The starting design is a nanobody set against an SCP-like protein from the hookworm Ancylostoma caninum.

Target: MLSKVVILFLCVGNSLAKGISCDGGTLTRAVRLEIIKQHRLQSHILKWDCELEKKAASAFDKLDDGEVDTDKIKIDSRHVNDYTYLSHGDMKTDVEGALYYWSKKQDLKSYENMIDPKNQNIGCAYKFVEPMGHLVCIYV

Starting nanobody: QVQLQESGGGLVQPGGSLRLSCAASGSISILEHMGWYRQPPGKQREWVATIVNDGTLLYADSVKGRFAISRDNAKNTVYLQMNDLKPEDTAVYYCNAFRNQRSSWGQGTQVTVSS

Predicted complex (target, then binder):
Amino acid sequence: MLSKVVILFLCVGNSLAKGISCDGGTLTRAVRLEIIKQHRLQSHILKWDCELEKKAASAFDKLDDGEVDTDKIKIDSRHVNDYTYLSHGDMKTDVEGALYYWSKKQDLKSYENMIDPKNQNIGCAYKFVEPMGHLVCIYV
Amino acid sequence: QVQLQESGGGLVQPGGSLRLSCAASGSISILEHMGWYRQPPGKQREWVATIVNDGTLLYADSVKGRFAISRDNAKNTVYLQMNDLKPEDTAVYYCNAFRNQRSSWGQGTQVTVSS
Repeated sequence: MLSKVVILFLCVGNSLAKGISCDGGTLTRAVRLEIIKQHRLQSHILKWDCELEKKAASAFDKLDDGEVDTDKIKIDSRHVNDYTYLSHGDMKTDVEGALYYWSKKQDLKSYENMIDPKNQNIGCAYKFVEPMGHLVCIYV
Repeated sequence: QVQLQESGGGLVQPGGSLRLSCAASGSISILEHMGWYRQPPGKQREWVATIVNDGTLLYADSVKGRFAISRDNAKNTVYLQMNDLKPEDTAVYYCNAFRNQRSSWGQGTQVTVSS
């Protein structure tokens, strides 16, 4: 019983945990799952990619000026969404706000990245620099 | 991108007051928010105050009750009234404007609080 549950969980969890649990990432597993879920609600199935998460985090290398530097990321990847907002000091709330903003088509490019069937993988990184929250997502 | 120019910095004694101004090159009414940051000697830039398009005012805990942010849309200018200044308020003060996921920064104005 326990071995079966562990094996089944590892097989399913291996796919999810490998794509959802990233060493050294800025996001929690729950937040990565929420990002995946929100794209699935847009009828777009994406796999989490921890290397894309690391690449997205490099946008924060110059963040002490209060800006995200996506030029470095855009050289390596065409499909980048970013979001910067006055934070409520809560990562999940800030991430949900970014996903909502992109889904509303206020920035058509960001919406297109969320729904483009050519995109099969996603990785995101988050950083808080008071008073702002910052989210960057790379789609490949 | 809006261009920002700060003014009003200087040398002041502890307990004194200064008023900083940040003049924008274009209409500030289209900006999502504007604010003030400061960089103390040898330290990273830190947030001071923000005025949101809807009139909401936000302050860092270290300045709450002593500093007041305001704006004048007709003059395209944001102000920082600094009262009861302390030596730890010594810094280069930067104006910031935010629109369309981008910040614009001024060049900074020096505030020195010393006896």

Numbering runs sequentially along each chain, without an antibody scheme. All structures and binding outcomes here are computed predictions, and none comes from an assay.

The nanobody's H33 (CDR1), L58 (CDR2), F98 and Q101 (both CDR3) cover the target's strand residues Y83, T84, L86 and M132. Its framework residues Y37 and W47 meet the target loop carrying E130 and P131, while S103 and W105 reach the loop from D64 to E67. Every change below is made in the nanobody.

## Design 1: S103F

S103 in CDR3 touches the target's E67 and hydrogen-bonds to it through the backbone. What does S103F do?

Predicted binding is stronger, and this becomes the running best. F103 keeps the backbone bond and reaches the target's G66 and M132, so the added contact may explain the gain.

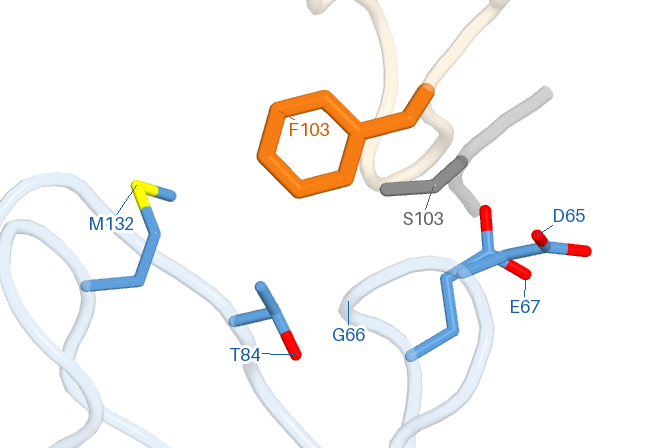
S103F near target D65, G66, E67, T84 and M132, with the old side chain gray, the new one orange and target residues blue. Each close-up shows one of several predicted models, with close polar atoms joined by dashes; some don't hold up in repeat predictions, and the text doesn't count them.

## Design 2: Q101L

Q101 lies against the target's Y83 and hydrogen-bonds to the backbone of T84. How does Q101L fare?

Predicted affinity decreases sharply. Leucine still meets Y83 but has no polar group to bond with T84, which is the likely cost.

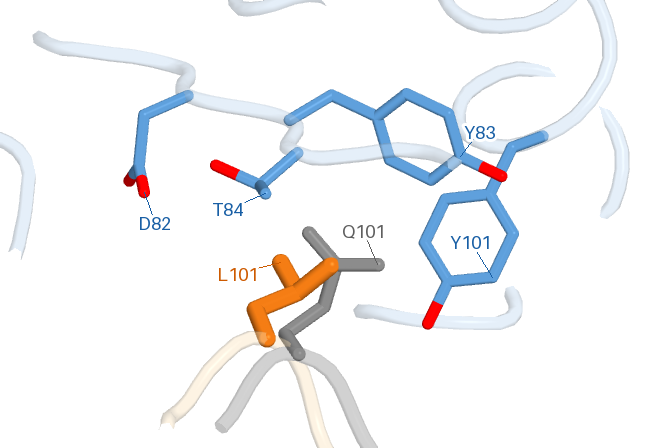
Q101L with target D82, Y83, T84 and Y101.

## Design 3: F103L

F103 touches the target's G66 and M132, and its backbone bonds to E67. What follows from F103L?

The design comes out behind in the prediction. L103 only grazes G66, losing both M132 and the bond. Hydrophobicity alone appears insufficient here.

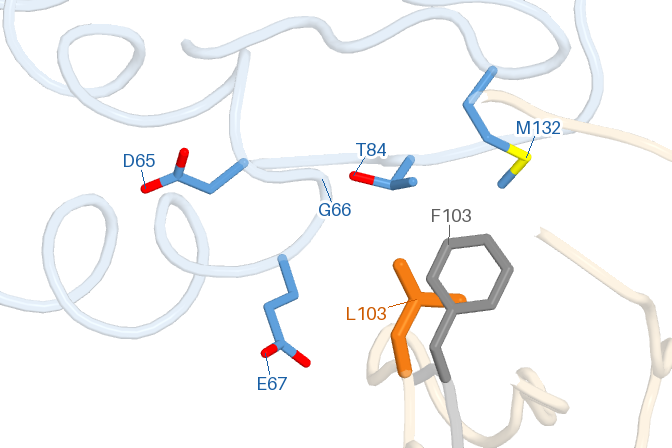
F103L beside target D65, G66, E67, T84 and M132.

## Design 4: H33L

H33 rests on the target's L86 and M132. What is the effect of H33L?

The change is predicted to improve binding and joins S103F in the running best. L33 keeps both contacts and adds the target's Y85, a greasy patch that probably suits leucine better than polar histidine. Nearby, the nanobody's F98 trades M132 for Y85, and F103 settles against E67.

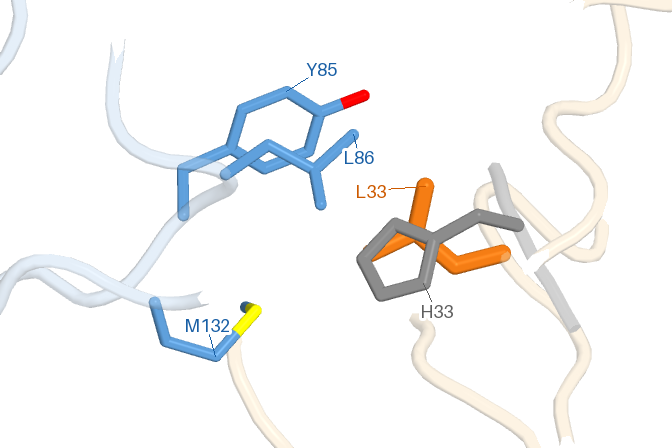
H33L with target Y85, L86 and M132.

## Design 5: R102K

R102 in CDR3 only brushes the target's E67. How does R102K compare?

Predicted binding is about the same, so the running best keeps arginine. K102 has no lasting contact with the target, suggesting that this position contributes little directly.

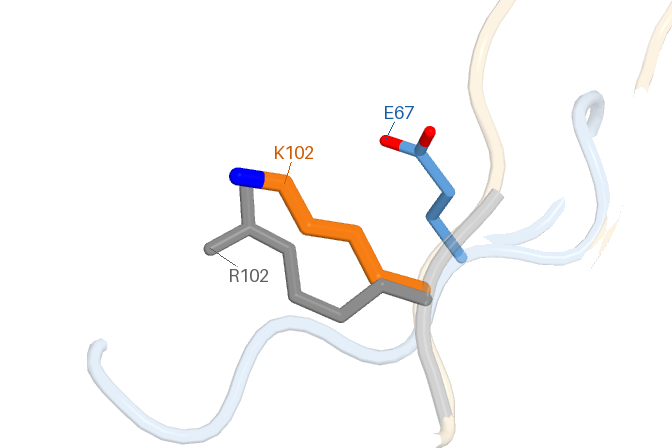
R102K near target E67.

## Design 6: F103W

F103 now lies against the target's G66, E67 and M132, with its backbone bond to E67. What happens with the larger ring of F103W?

The predicted effect is neutral, and phenylalanine stays. W103 holds E67 and M132 but gives up G66 and the backbone bond. A new hydrogen bond from the nanobody's W105 to E67 may compensate.

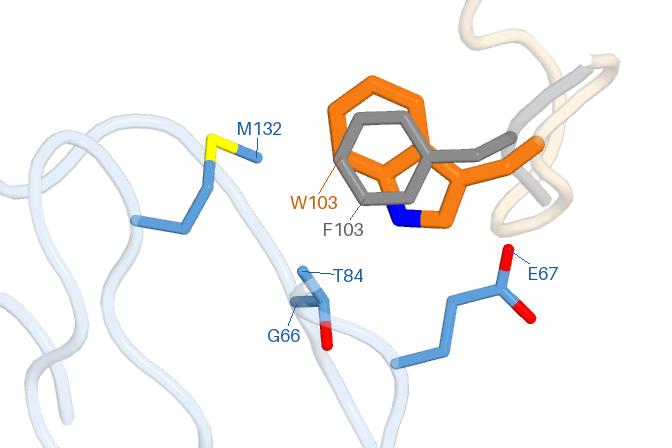
F103W among target G66, E67, T84 and M132.

## Design 7: L33A

L33 spans the target's Y85, L86 and M132. What does trimming it with L33A do?

Predicted binding is weaker. Alanine seems too short to cover the patch and hardly reaches L86. The nanobody's V52 picks up L86 and F98 picks up M132, but L58 leaves L86 and F103 no longer rests against E67.

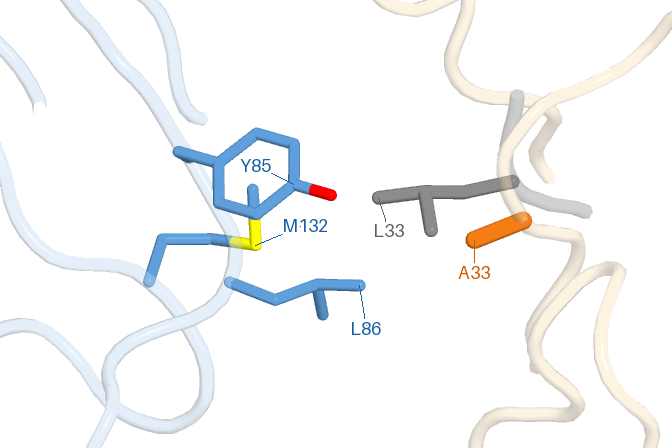
L33A facing target Y85, L86 and M132.

## Design 8: F98W

F98 sits on the target's T84 and Y85. How does F98W turn out?

The predicted effect is negative. W98 keeps both contacts and adds M132, yet the nanobody's F103 no longer lies against E67. The bulkier ring may disturb its neighbours, though the contacts give no clear explanation.

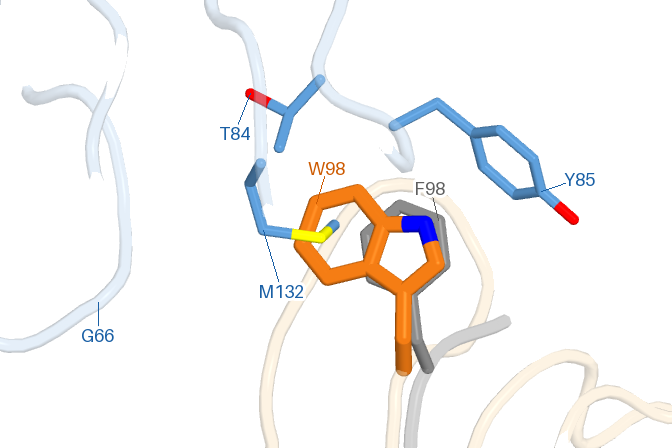
F98W with target G66, T84, Y85 and M132.

## Design 9: F103D

F103 contacts the target's G66, E67 and M132. What comes of introducing a charge with F103D?

Predicted binding is far weaker. The nanobody adopts a different pose, in which D103 forms a salt bridge with the target's R40. The original site, with acidic D64, D65 and E67, plausibly repels a carboxylate.

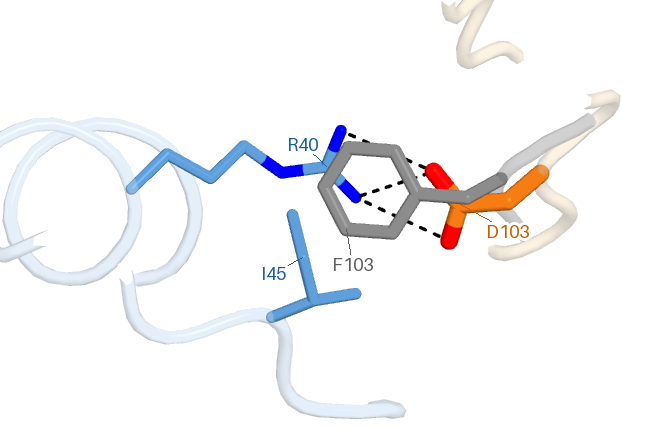
F103D near target R40 and I45, with the old binder laid onto the new pose.

## Design 10: F98L

F98 presses its ring against the target's T84 and Y85. What about F98L?

This is predicted to impair binding. L98 makes only glancing contact with T84, Y85 and M132. The nanobody's L33 loses Y85, and F103 gains T84 while losing its contact and bond with E67. With tryptophan also behind, phenylalanine's size and shape seem to fit best.

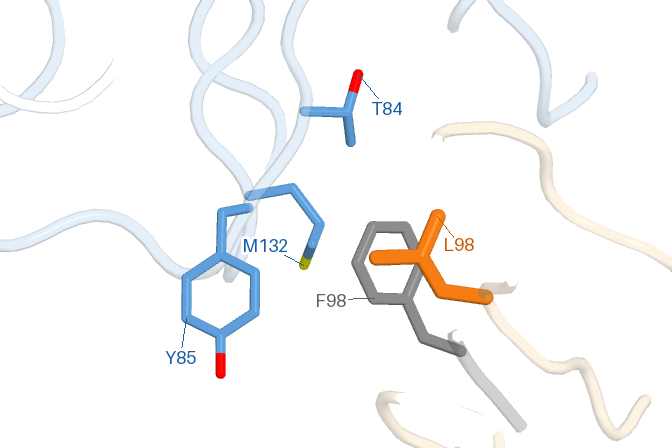
F98L beside target T84, Y85 and M132.

## Design 11: L33F

L33 covers the target's Y85, L86 and M132. Where does L33F land?

It comes out about level in the prediction, and leucine is retained. F33 touches the same residues, so the patch apparently accepts either sizeable hydrophobic side chain.

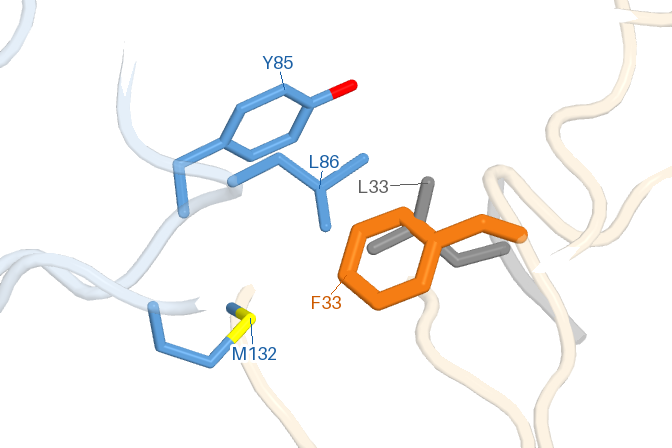
L33F against target Y85, L86 and M132.

## Design 12: Q101E

Q101 touches the target's Y83 and bonds to the T84 backbone. What does the similarly shaped Q101E do?

The design falls far behind in the prediction. E101 still meets Y83, but loses the bond and brings negative charge close to the target's D82. The nanobody's L33 also loses Y85 and F103 loses E67, while F98 gains M132. Neither leucine nor glutamate can donate a side-chain hydrogen bond, which points to glutamine's amide as the important feature.

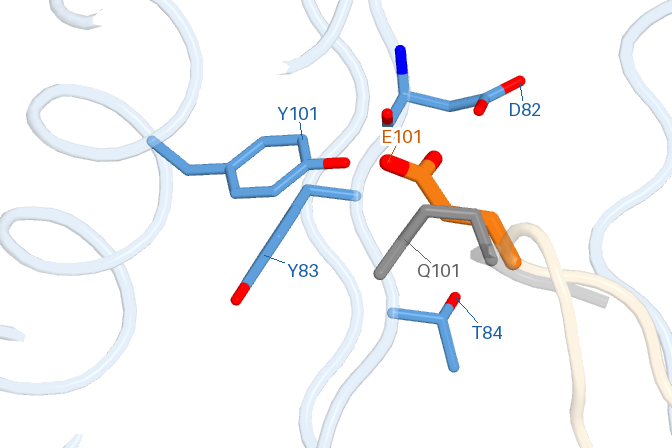
Q101E with target D82, Y83, T84 and Y101.

## Design 13: V52L

V52 in CDR2 lightly touches the target's Y85 and L86. How does the longer side chain of V52L fare?

Predicted affinity decreases. L52 makes fuller contact with L86, but the nanobody's L33 loses Y85. The extra bulk may nudge a more useful neighbour out of place.

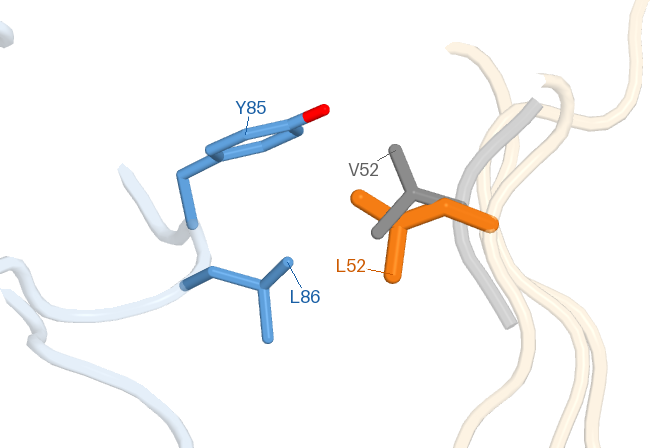
V52L near target Y85 and L86.

## Design 14: L33R

L33 nestles against the target's Y85, L86 and M132. What is the result of L33R?

The predicted effect is strongly negative. No reliable binding arrangement emerges, so the new contacts are unknown. A long, charged side chain is presumably a poor match for this hydrophobic patch.

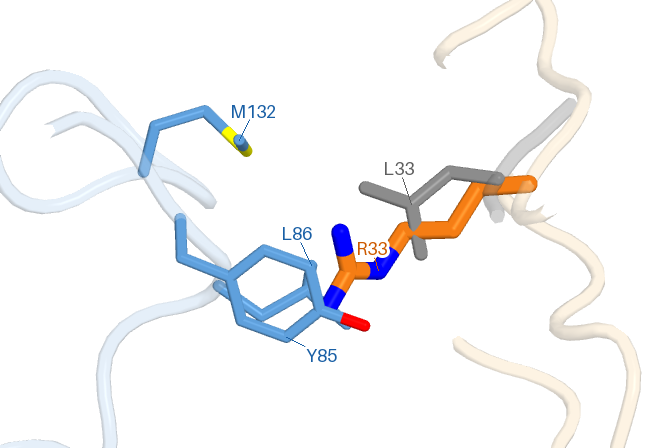
L33R near target Y85, L86 and M132, with the variant laid onto the earlier design's pose.

## Design 15: L33P

L33 reaches the target's Y85, L86 and M132 from CDR1. What happens with L33P?

Predicted binding is much weaker. P33 keeps only L86, and the nanobody's L58 loses its own contact with that residue. Proline is short and constrains the backbone, so it may both uncover the patch and distort CDR1.

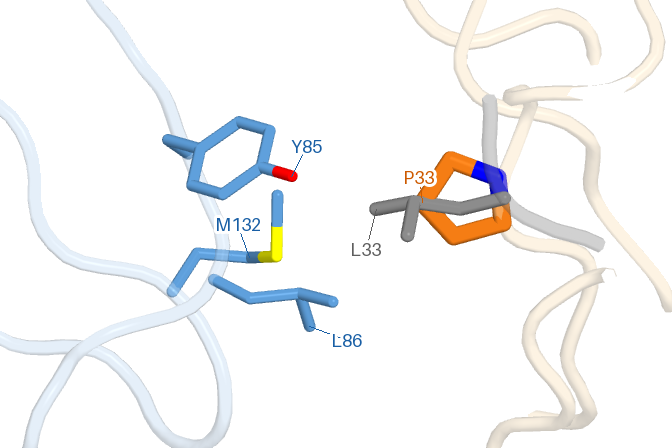
L33P with target Y85, L86 and M132.

## Design 16: F103N

F103 meets the target's G66, E67 and M132, and bonds to E67 through its backbone. How does the small, polar F103N compare?

Predicted affinity is essentially unchanged, and the running best stands. N103 merely skims G66 and E67, while the nanobody's F98 takes up M132. That could compensate, but the contacts do not explain why asparagine holds level when leucine, on an earlier background, does not. An aromatic ring is evidently not required in the prediction.

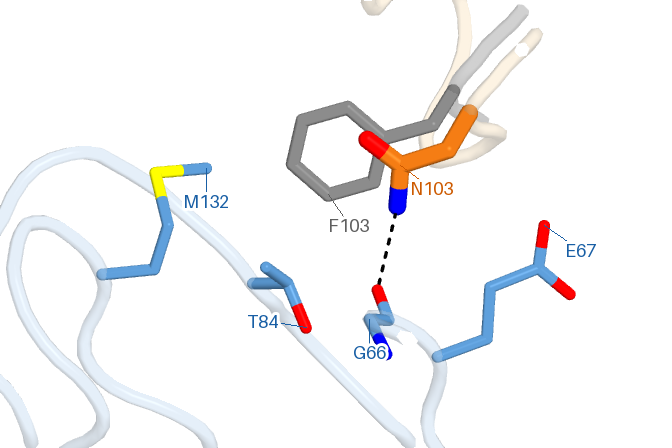
F103N beside target G66, E67, T84 and M132.

## What the target wants

The best design overall is H33L/S103F, which comes out far ahead of the start in the prediction and has a confidently modelled interface.

Final nanobody: QVQLQESGGGLVQPGGSLRLSCAASGSISILELMGWYRQPPGKQREWVATIVNDGTLLYADSVKGRFAISRDNAKNTVYLQMNDLKPEDTAVYYCNAFRNQRFSWGQGTQVTVSS

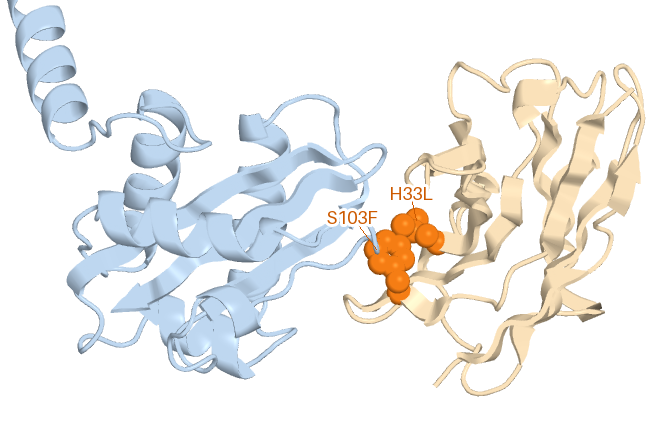
The whole final complex, with the target pale blue, the binder pale orange and the side chains that differ from the start as orange spheres.

The predictions favor hydrophobic cover over the target's T84, Y85, L86 and M132. This means leucine or phenylalanine at nanobody position 33 and phenylalanine at 98, with valine preferred to leucine at 52. At 101 they favor glutamine, whose amide bonds to the target's T84 backbone. Position 103 is less strict: phenylalanine beats serine and leucine, while tryptophan and asparagine do about as well as phenylalanine. Position 102 accepts arginine or lysine.

Other nanobody contacts are present but untested. L58 rests on the target's L86 and W47 on E130 and P131, while R45 forms a salt bridge with D65 and W105 bonds to that residue's backbone.

The predictions argue most strongly against negative charge at 101 or 103, next to the target's acidic residues, against losing the hydrogen bond at 101, and against arginine or proline at 33. They also disfavor shrinking 33 to alanine, shrinking or enlarging 98, and adding bulk at 52.